Fitting a helical minibinder to an Acinetobacter Knr4/Smi1-like protein

The site on this Acinetobacter Knr4/Smi1-like domain-containing protein posed a mixed chemical problem. Aromatic side chains, which favor burial, lay among loops rich in aspartate and glutamate, which are costly to strip of water. A binder had to accommodate both.

Target sequence: MTLLKTHIEFRSDNFPPTSEEKEEWDRQIWGHTLAKYLSEELPKYGLNVSDFINEDWGYLIPLADEKFKGIWVGCNHYQEYENGFWVFIDPCRPIIKKGFFKKIDISEQLTFVADILNEILTSNPEIYAQHWWDEKDMKLIGE

The starting binder had 67 residues and three helices: DHRRRIREAMQEYKERFELNDRQTRYAIMLYIEKKRENPEESVQLQDVREAFGEVGELVERRRRRRQ

In silico complex, binder last:
């Protein structure tokens, strides 16, 4: 069974914190520049977005098309490296509930989004050290 | 404001349990799941405590076994 790709980390110097982020968060959370970049790149690959939203944990990029309703991309700064970032797809599970007795398999949609994120992140020469999380990474407790 | 308070709580737990970035992201994933099930702002500090506390306790337990 192939593990779904839902979390990727990478490094880049092209997504520094904004002035507002430096003032507000003192190196804890930033990702505005990365979120803006992803919001501009995703539609070029057929994943339309409406906006990106500053959340308490990072930045949220909702996918706008009906096929991807309820799926979004999140991103944040990876504090172990000054230029480190992580991007993830939510929900990160292949089966979701719809209504009282219905479950929907979204694995095809998740794979499609992951493949596009991989293309965006690997085709940019200023982005490097890309690492999709495997099962071990997803169980980070005790590491 | 509320968003700032949540972010500060997350950082406090990260520091208390000495979580690395991957452990922190796992705790954030648990928090996001709780928030999806109940998006009320009034329970979000509790959700942080539960998500980060769960991860933090497991990390501390493993550290004790390695000693």
């Amino acid at each position: 069974m192939t593990l779904l790709k839902t979390h990727i980390e990478f490094r880049s110097d092209n997504f520094p914190p904004t002035s507002e982020e430096k003032e507000e968060w003192d190196r804890q959370i930033w990702g505005h520049t990365l979120a803006k970049y992803l919001s501009e790149e995703l539609p070029k690959y057929g994943l339309n977005v409406s906006d990106f939203i500053n959340e308490d944990w990072g930045y949220l990029i909702p996918l706008a098309d009906e096929k991807f309703k309820g799926i979004w991309v999140g991103c944040n700064h990876y504090q172990e490296y000054e230029n480190g970032f992580w991007v993830f797809i939510d929900p990160c599970r292949p089966i979701i509930k719809k209504g009282f007795f219905k479950k929907i398999d979204i694995s095809e949609q998740l794979t499609f989004v992951a493949d596009i994120l991989n293309e965006i992140l690997t085709s940019n020469p200023e982005i490097y050290a890309q690492h999709w999380w495997d099962e071990k990474d997803m169980k980070l407790i005790g590491e | 404001d509320h968003r700032r308070r949540i972010r500060e709580a997350m950082q406090e737990y990260k520091e208390r349990f000495e979580l690395n970035d991957r452990q922190t992201r796992y705790a954030i994933m648990l928090y996001i799941e709780k928030k999806r099930e109940n998006p009320e702002e009034s329970v979000q500090l509790q959700d942080v405590r539960e998500a980060f506390g769960e991860v933090g306790e497991l990390v501390e337990r493993r550290r004790r076994r390695r000693q």

Every effect on binding described here came from a calculation on computed structures, not from an experiment. Each design was made from the best one so far, called the parent, and compared with it.

The first design carried R22A. In helix 2, R22 formed salt bridges with target E9 and D137 and lay against W133 and L140. Predicted binding was essentially unchanged, and the parent stayed. Alanine made no lasting contact, suggesting that these bridges brought little net gain.

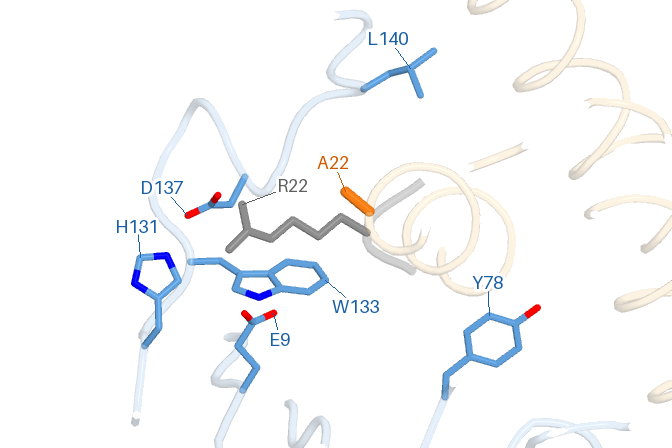
R22A with target E9, W133, D137 and L140, showing the old side chain in gray, the new in orange and target residues in blue. Throughout, dashed lines are the polar contacts of just the one model drawn; only those that persist from model to model count as bonds in the text.

R7Q altered a helix 1 arginine that touched target W25, I29 and D56 and hydrogen-bonded to N54 and the E55 and D56 backbone. The binder with R7Q roughly matched the parent in predicted affinity and was set aside. Glutamine still met target I29 and D56, and binder K14 gained a hydrogen bond to target Q79, perhaps offsetting the losses.

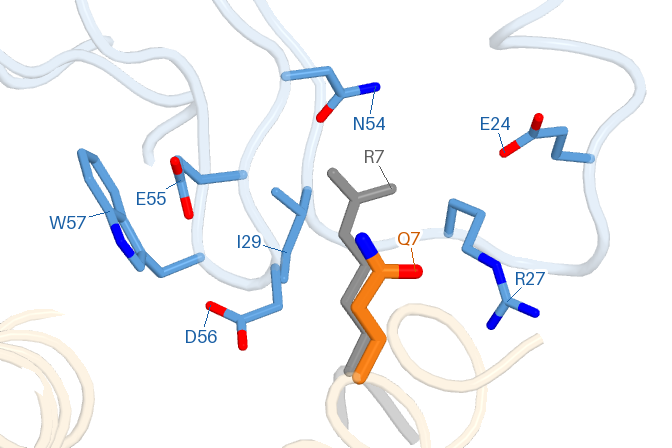
R7Q beside target I29, N54, E55 and D56.

K14L replaced a helix 1 lysine that only grazed target Q79. Computed binding was preserved in this mutant, and the parent remained. Leucine was just as peripheral, which probably explained the tie.

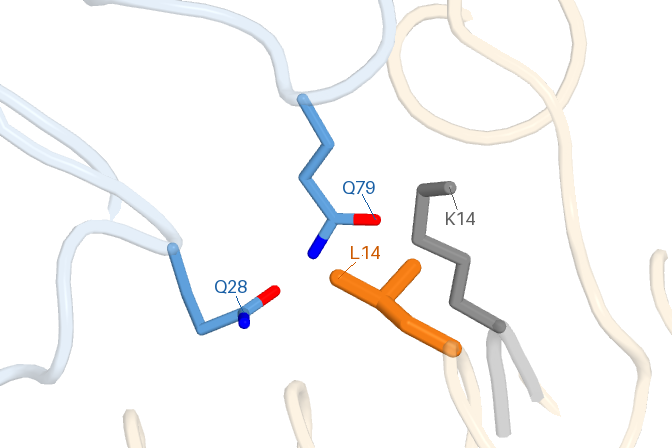
K14L with target Q28 and Q79.

R66F changed a helix 3 arginine that hydrogen-bonded to the backbone of target G142. This form was predicted to grip the target about as tightly and was not kept. Phenylalanine found no steady partner, so the bond near the binder's end seemed dispensable.

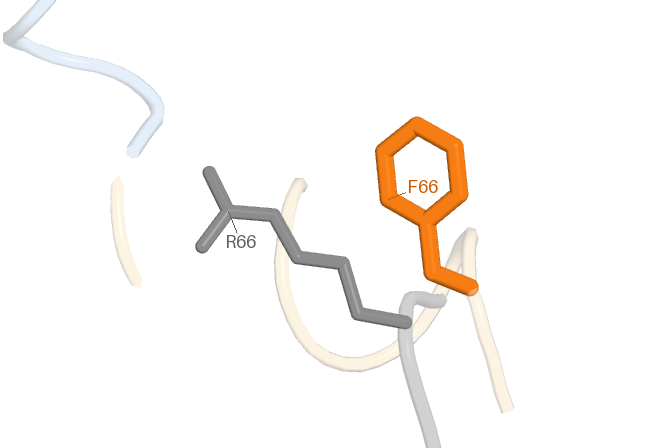
R66F, with the old binder laid onto the new pose and no target residue near enough to draw.

E8R+M10F changed two helix 1 residues: E8 had no regular contact, while M10 brushed target D56 and W57. Against the parent, this variant won on predicted affinity and became the new parent. F10 settled against target I29 and W57, R8 remained free, and binder K14 gained a hydrogen bond to target Q79. The ring plausibly filled a hydrophobic gap, while the charge reversal may have suited the acidic target, but neither mutation was tested alone.

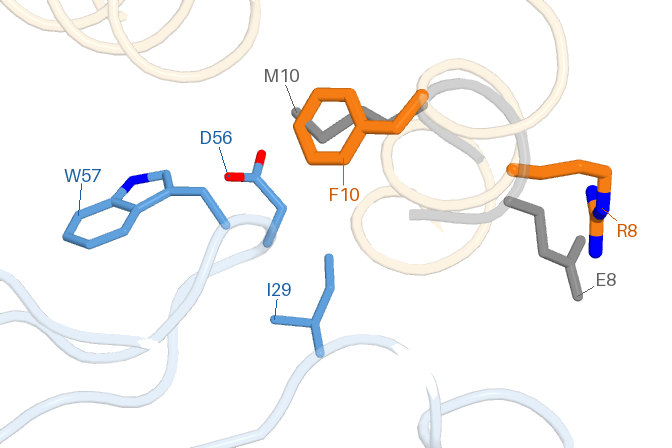
E8R+M10F with target I29, D56 and W57.

D21A+K35R altered helix 2, where D21 lay against target Q79 and E80 and bonded to the E80 backbone, and K35 formed salt bridges with target E55 and D56. As a result of the pair, predicted affinity decreased, and both were dropped. A21 kept the packing without the hydrogen bond, R35 kept both bridges, and binder T24 left target Y78. The loss could not be assigned to either mutation.

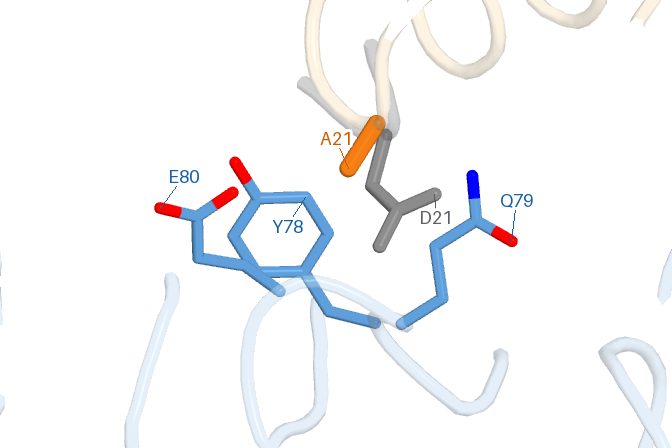
D21A beside target Y78, Q79 and E80.

K35R alone changed the lysine paired with target E55 and D56. Predicted binding weakened relative to the parent, which was retained. This time arginine held neither partner, and binder T24 again left target Y78. The bulkier charged group may have fitted poorly in this parent, and D21A was not needed to produce a loss.

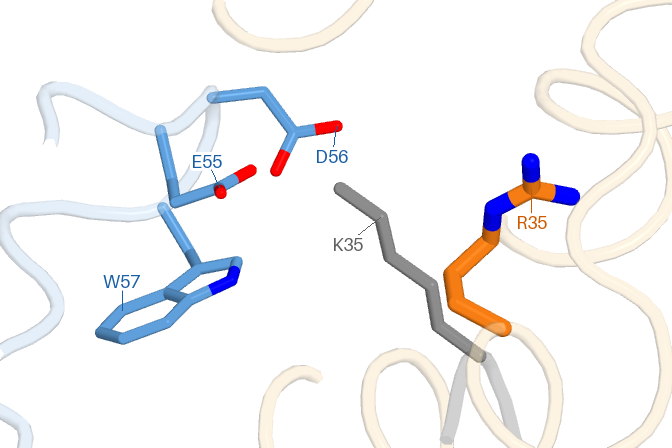
K35R with target E55, D56 and W57.

R3K replaced a helix 1 arginine that bonded to the backbone of target N54 and touched E55 and D56. The binder with R3K about equalled the parent in computed binding and was not adopted. Lysine kept the backbone bond and the target D56 contact and added a bond to N54, so either cation seemed adequate.

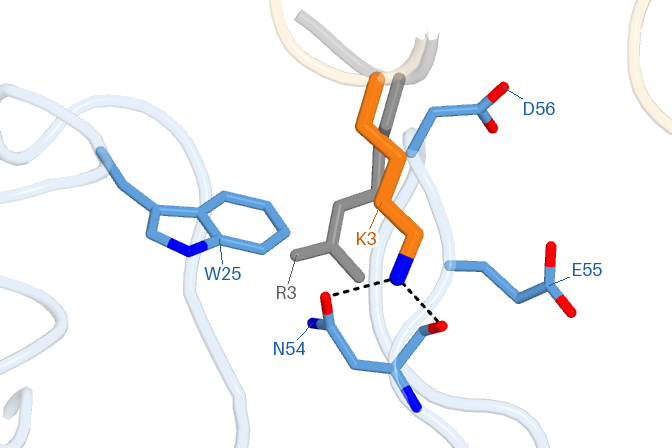
R3K near target N54, E55 and D56.

L58F enlarged a helix 3 leucine that had no persistent contact in this parent. Modelled binding was preserved, leaving the parent in place. The ring reached target I141, apparently too marginal a contact to matter.

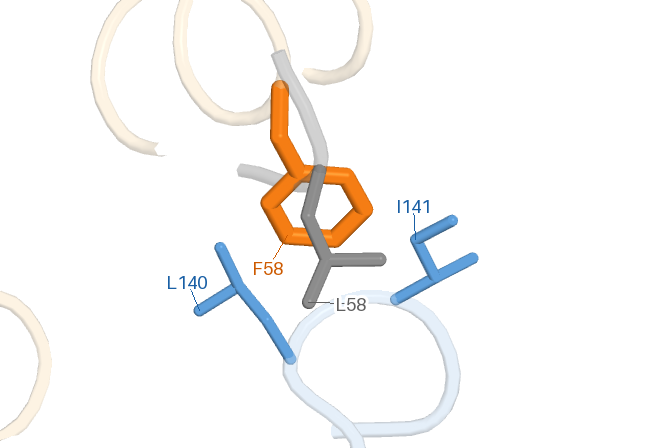
L58F with target L140 and I141.

F10L+L58I changed the ring resting on target I29 and W57, along with the unengaged L58. This form was predicted to grip far less tightly and was discarded. L10 only skimmed its neighbors, I58 reached target I141, and binder M29 lost target H7. Since position 58 had tolerated phenylalanine, losing the ring at 10 was the likelier cause, though it was not isolated.

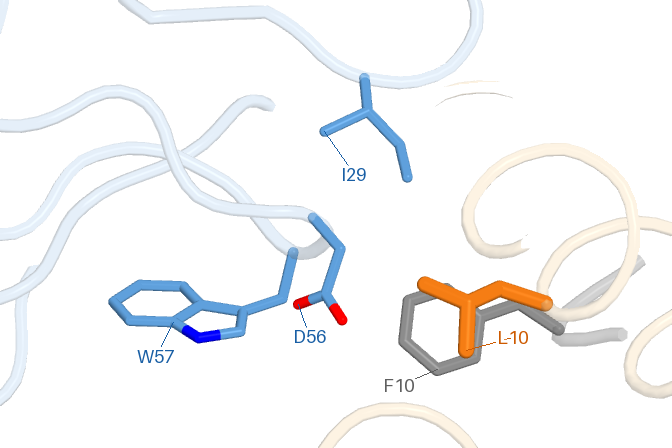
F10L beside target I29, D56 and W57.

R7A truncated the arginine that bonded to target N54 and the E55 and D56 backbone and leaned on D56. Against the parent, the variant lost on predicted affinity and was not kept. Alanine touched only target W25, and binder R3 and K14 lost hydrogen bonds. Given that glutamine had been tolerated in the earlier parent, reaching target D56 may have mattered more than charge.

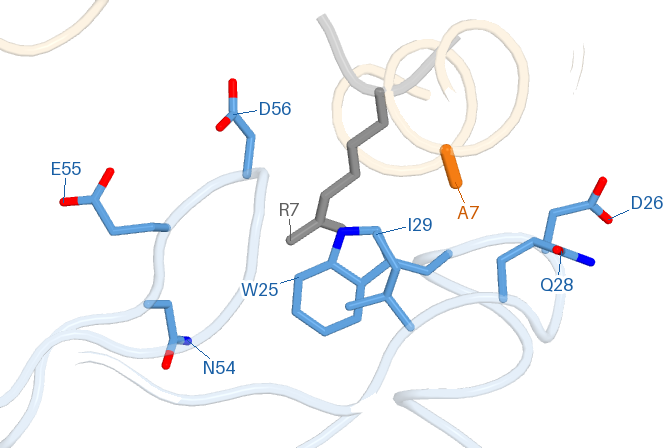
R7A with target W25, N54, E55 and D56.

I32K put a charge in helix 2 where isoleucine rested on target W57 and F88. With this mutation, predicted affinity held, and the parent stayed. Lysine kept both aromatic contacts and formed a salt bridge with target D90. Its methylene chain probably stood in for isoleucine, while the bridge may only have repaid the cost of desolvation.

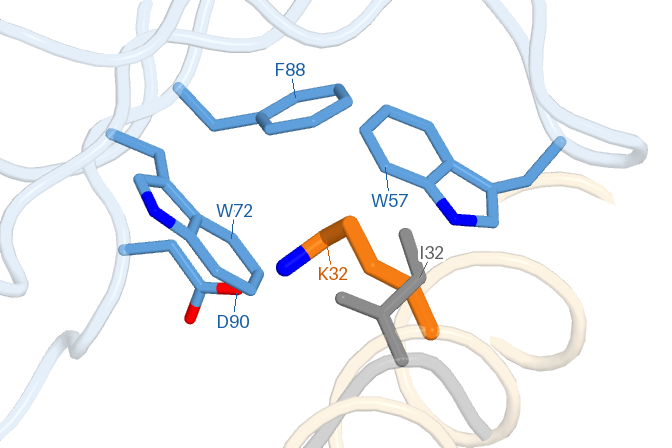
I32K among target W57, W72, F88 and D90.

I6V shortened a helix 1 residue lying against target D56. Computed binding was effectively unchanged, so the parent was kept. Valine made the same contact, suggesting that the extra carbon added little.

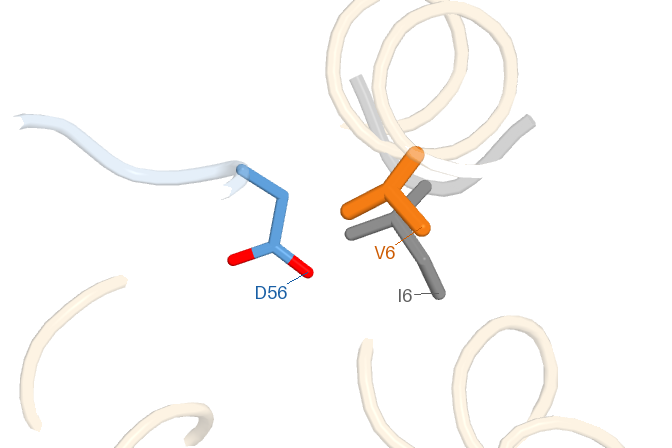
I6V beside target D56.

I32V+R36V changed the isoleucine on target W57 and F88 and the helix 2 arginine paired with target D90. This binder was predicted to underperform the parent by a wide margin and was dropped. V32 still touched both rings and V36 met target W72, but the D90 bridge vanished, as did that between binder E33 and target R93. Losing these neighboring ion pairs was a plausible cause, although the smaller residue at 32 could have contributed.

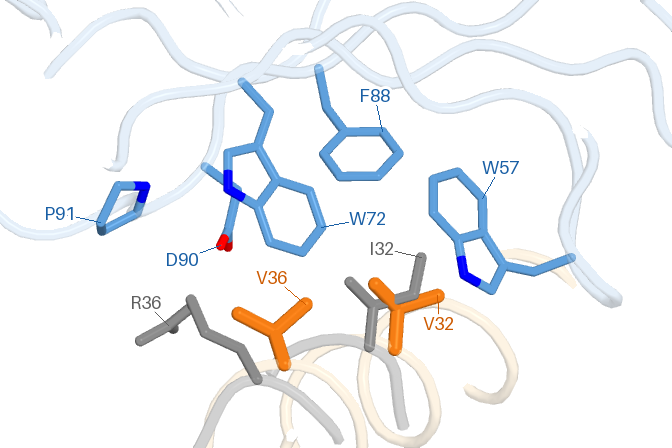
I32V+R36V with target W57, W72, F88 and D90.

R25Q replaced a helix 2 arginine that lay on target W86 and W133, with no salt bridge in this parent. Predicted binding was enhanced, and the mutant became the parent. Glutamine hydrogen-bonded to target N76 and touched W86 and M138, while binder F10 and Q11 both gained contact with target Y78. A neutral amide with a partner probably suited this aromatic patch better than an unpaired charge.

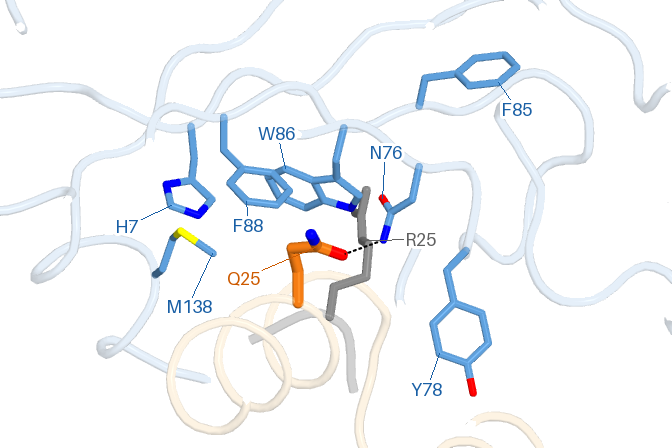
R25Q among target N76, Y78, W86 and M138.

K35R was then made in this parent, where lysine still bridged target E55 and D56. The K35R form was predicted to hold the target about as tightly and was not adopted. Arginine again lost both bridges, but binder Q44 gained a hydrogen bond to target D56. That may have compensated, making the cost of this mutation dependent on its background.

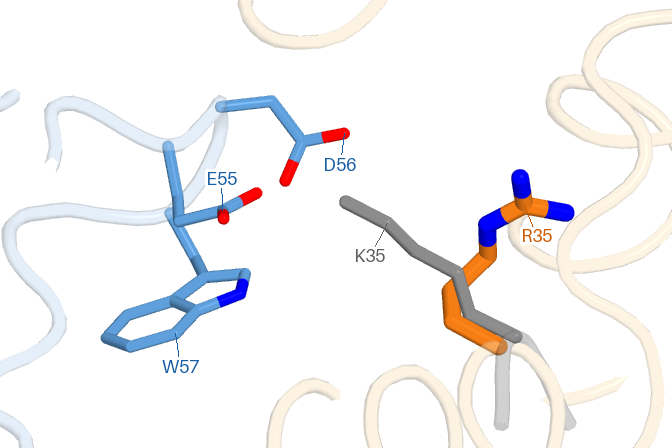
K35R near target E55, D56 and W57.

Y31P+K35Q changed that same lysine and a helix 2 tyrosine that touched and hydrogen-bonded to target D56. Against the parent, the variant lost heavily on predicted affinity and was discarded. It could not be placed reliably on the target, so its contacts were unknown. Proline, lacking a backbone NH, may have disrupted the helix, but its effect was not separated from the lost charge.

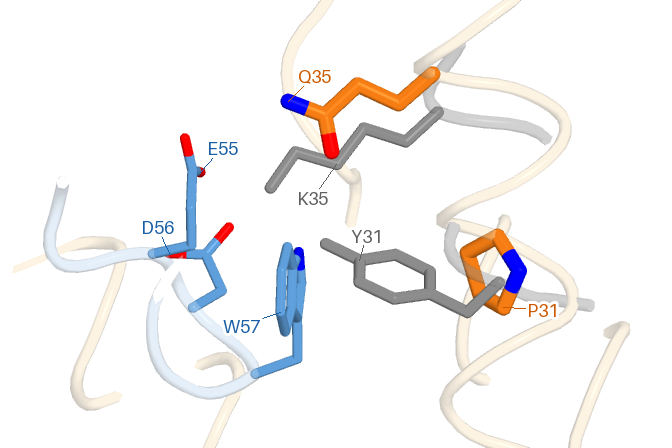
Y31P+K35Q with target E55, D56 and W57.

Q23N shortened a glutamine early in helix 2 that rested on target I141. As a result of Q23N, predicted affinity increased, and the mutation was kept. Asparagine hydrogen-bonded to the backbone of target M138, K139 and L140, and its own backbone bonded to that of M138. Binder N20 and R22 gained bonds to the target backbone at L140 and G142, and binder Y26 to target E135. The shorter amide seemingly let the target's C-terminal stretch settle closer.

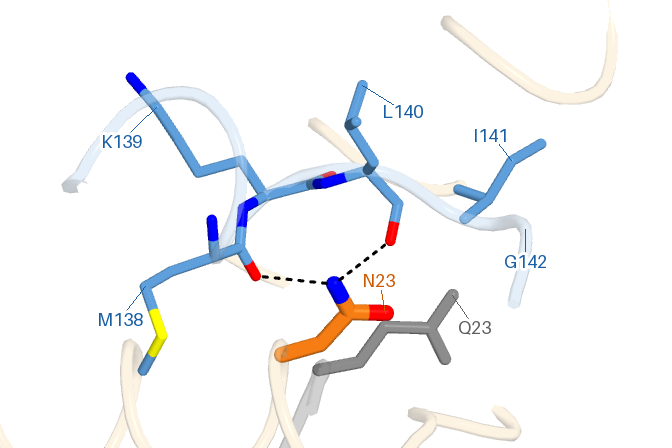
Q23N beside target M138, K139, L140 and I141.

The best design overall was therefore E8R+M10F+Q23N+R25Q, predicted to bind far better than the start, with a confidently modelled interface.

Final sequence: DHRRRIRRAFQEYKERFELNDRNTQYAIMLYIEKKRENPEESVQLQDVREAFGEVGELVERRRRRRQ

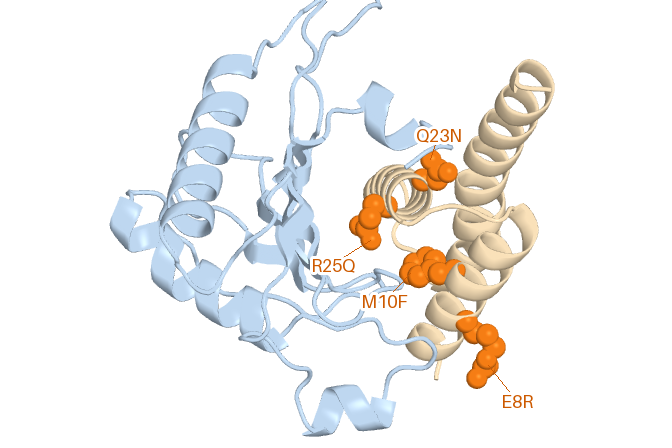
The final complex, with the target in pale blue, the binder in pale orange and side chains that differ from the start as orange spheres.

For this target, the predictions favored a hydrophobic center with well-matched polar groups around it. At the center, they preferred an aromatic ring at binder position 10, against target I29, W57 and Y78, although it arrived together with R8 and was never varied alone. Position 32 accepted isoleucine or lysine over target W57 and F88. Two neutral amides each brought a gain: glutamine at 25, facing target N76 and W86, and asparagine at 23, facing the target backbone from M138 to L140.

Along the target's acidic loop at E55 and D56, the predictions favored a long polar side chain at binder position 7 and retention of Y31 and K35. They also favored keeping binder E33 and R36 opposite target R93 and D90. Binder positions 3, 6, 14, 22, 58 and 66 tolerated the single mutations tried, even where salt bridges disappeared. The changes to avoid were alanine at 7, arginine at 35, which was at best neutral, and, on the evidence of paired mutations only, leucine at 10, valines at 32 and 36, and proline within helix 2.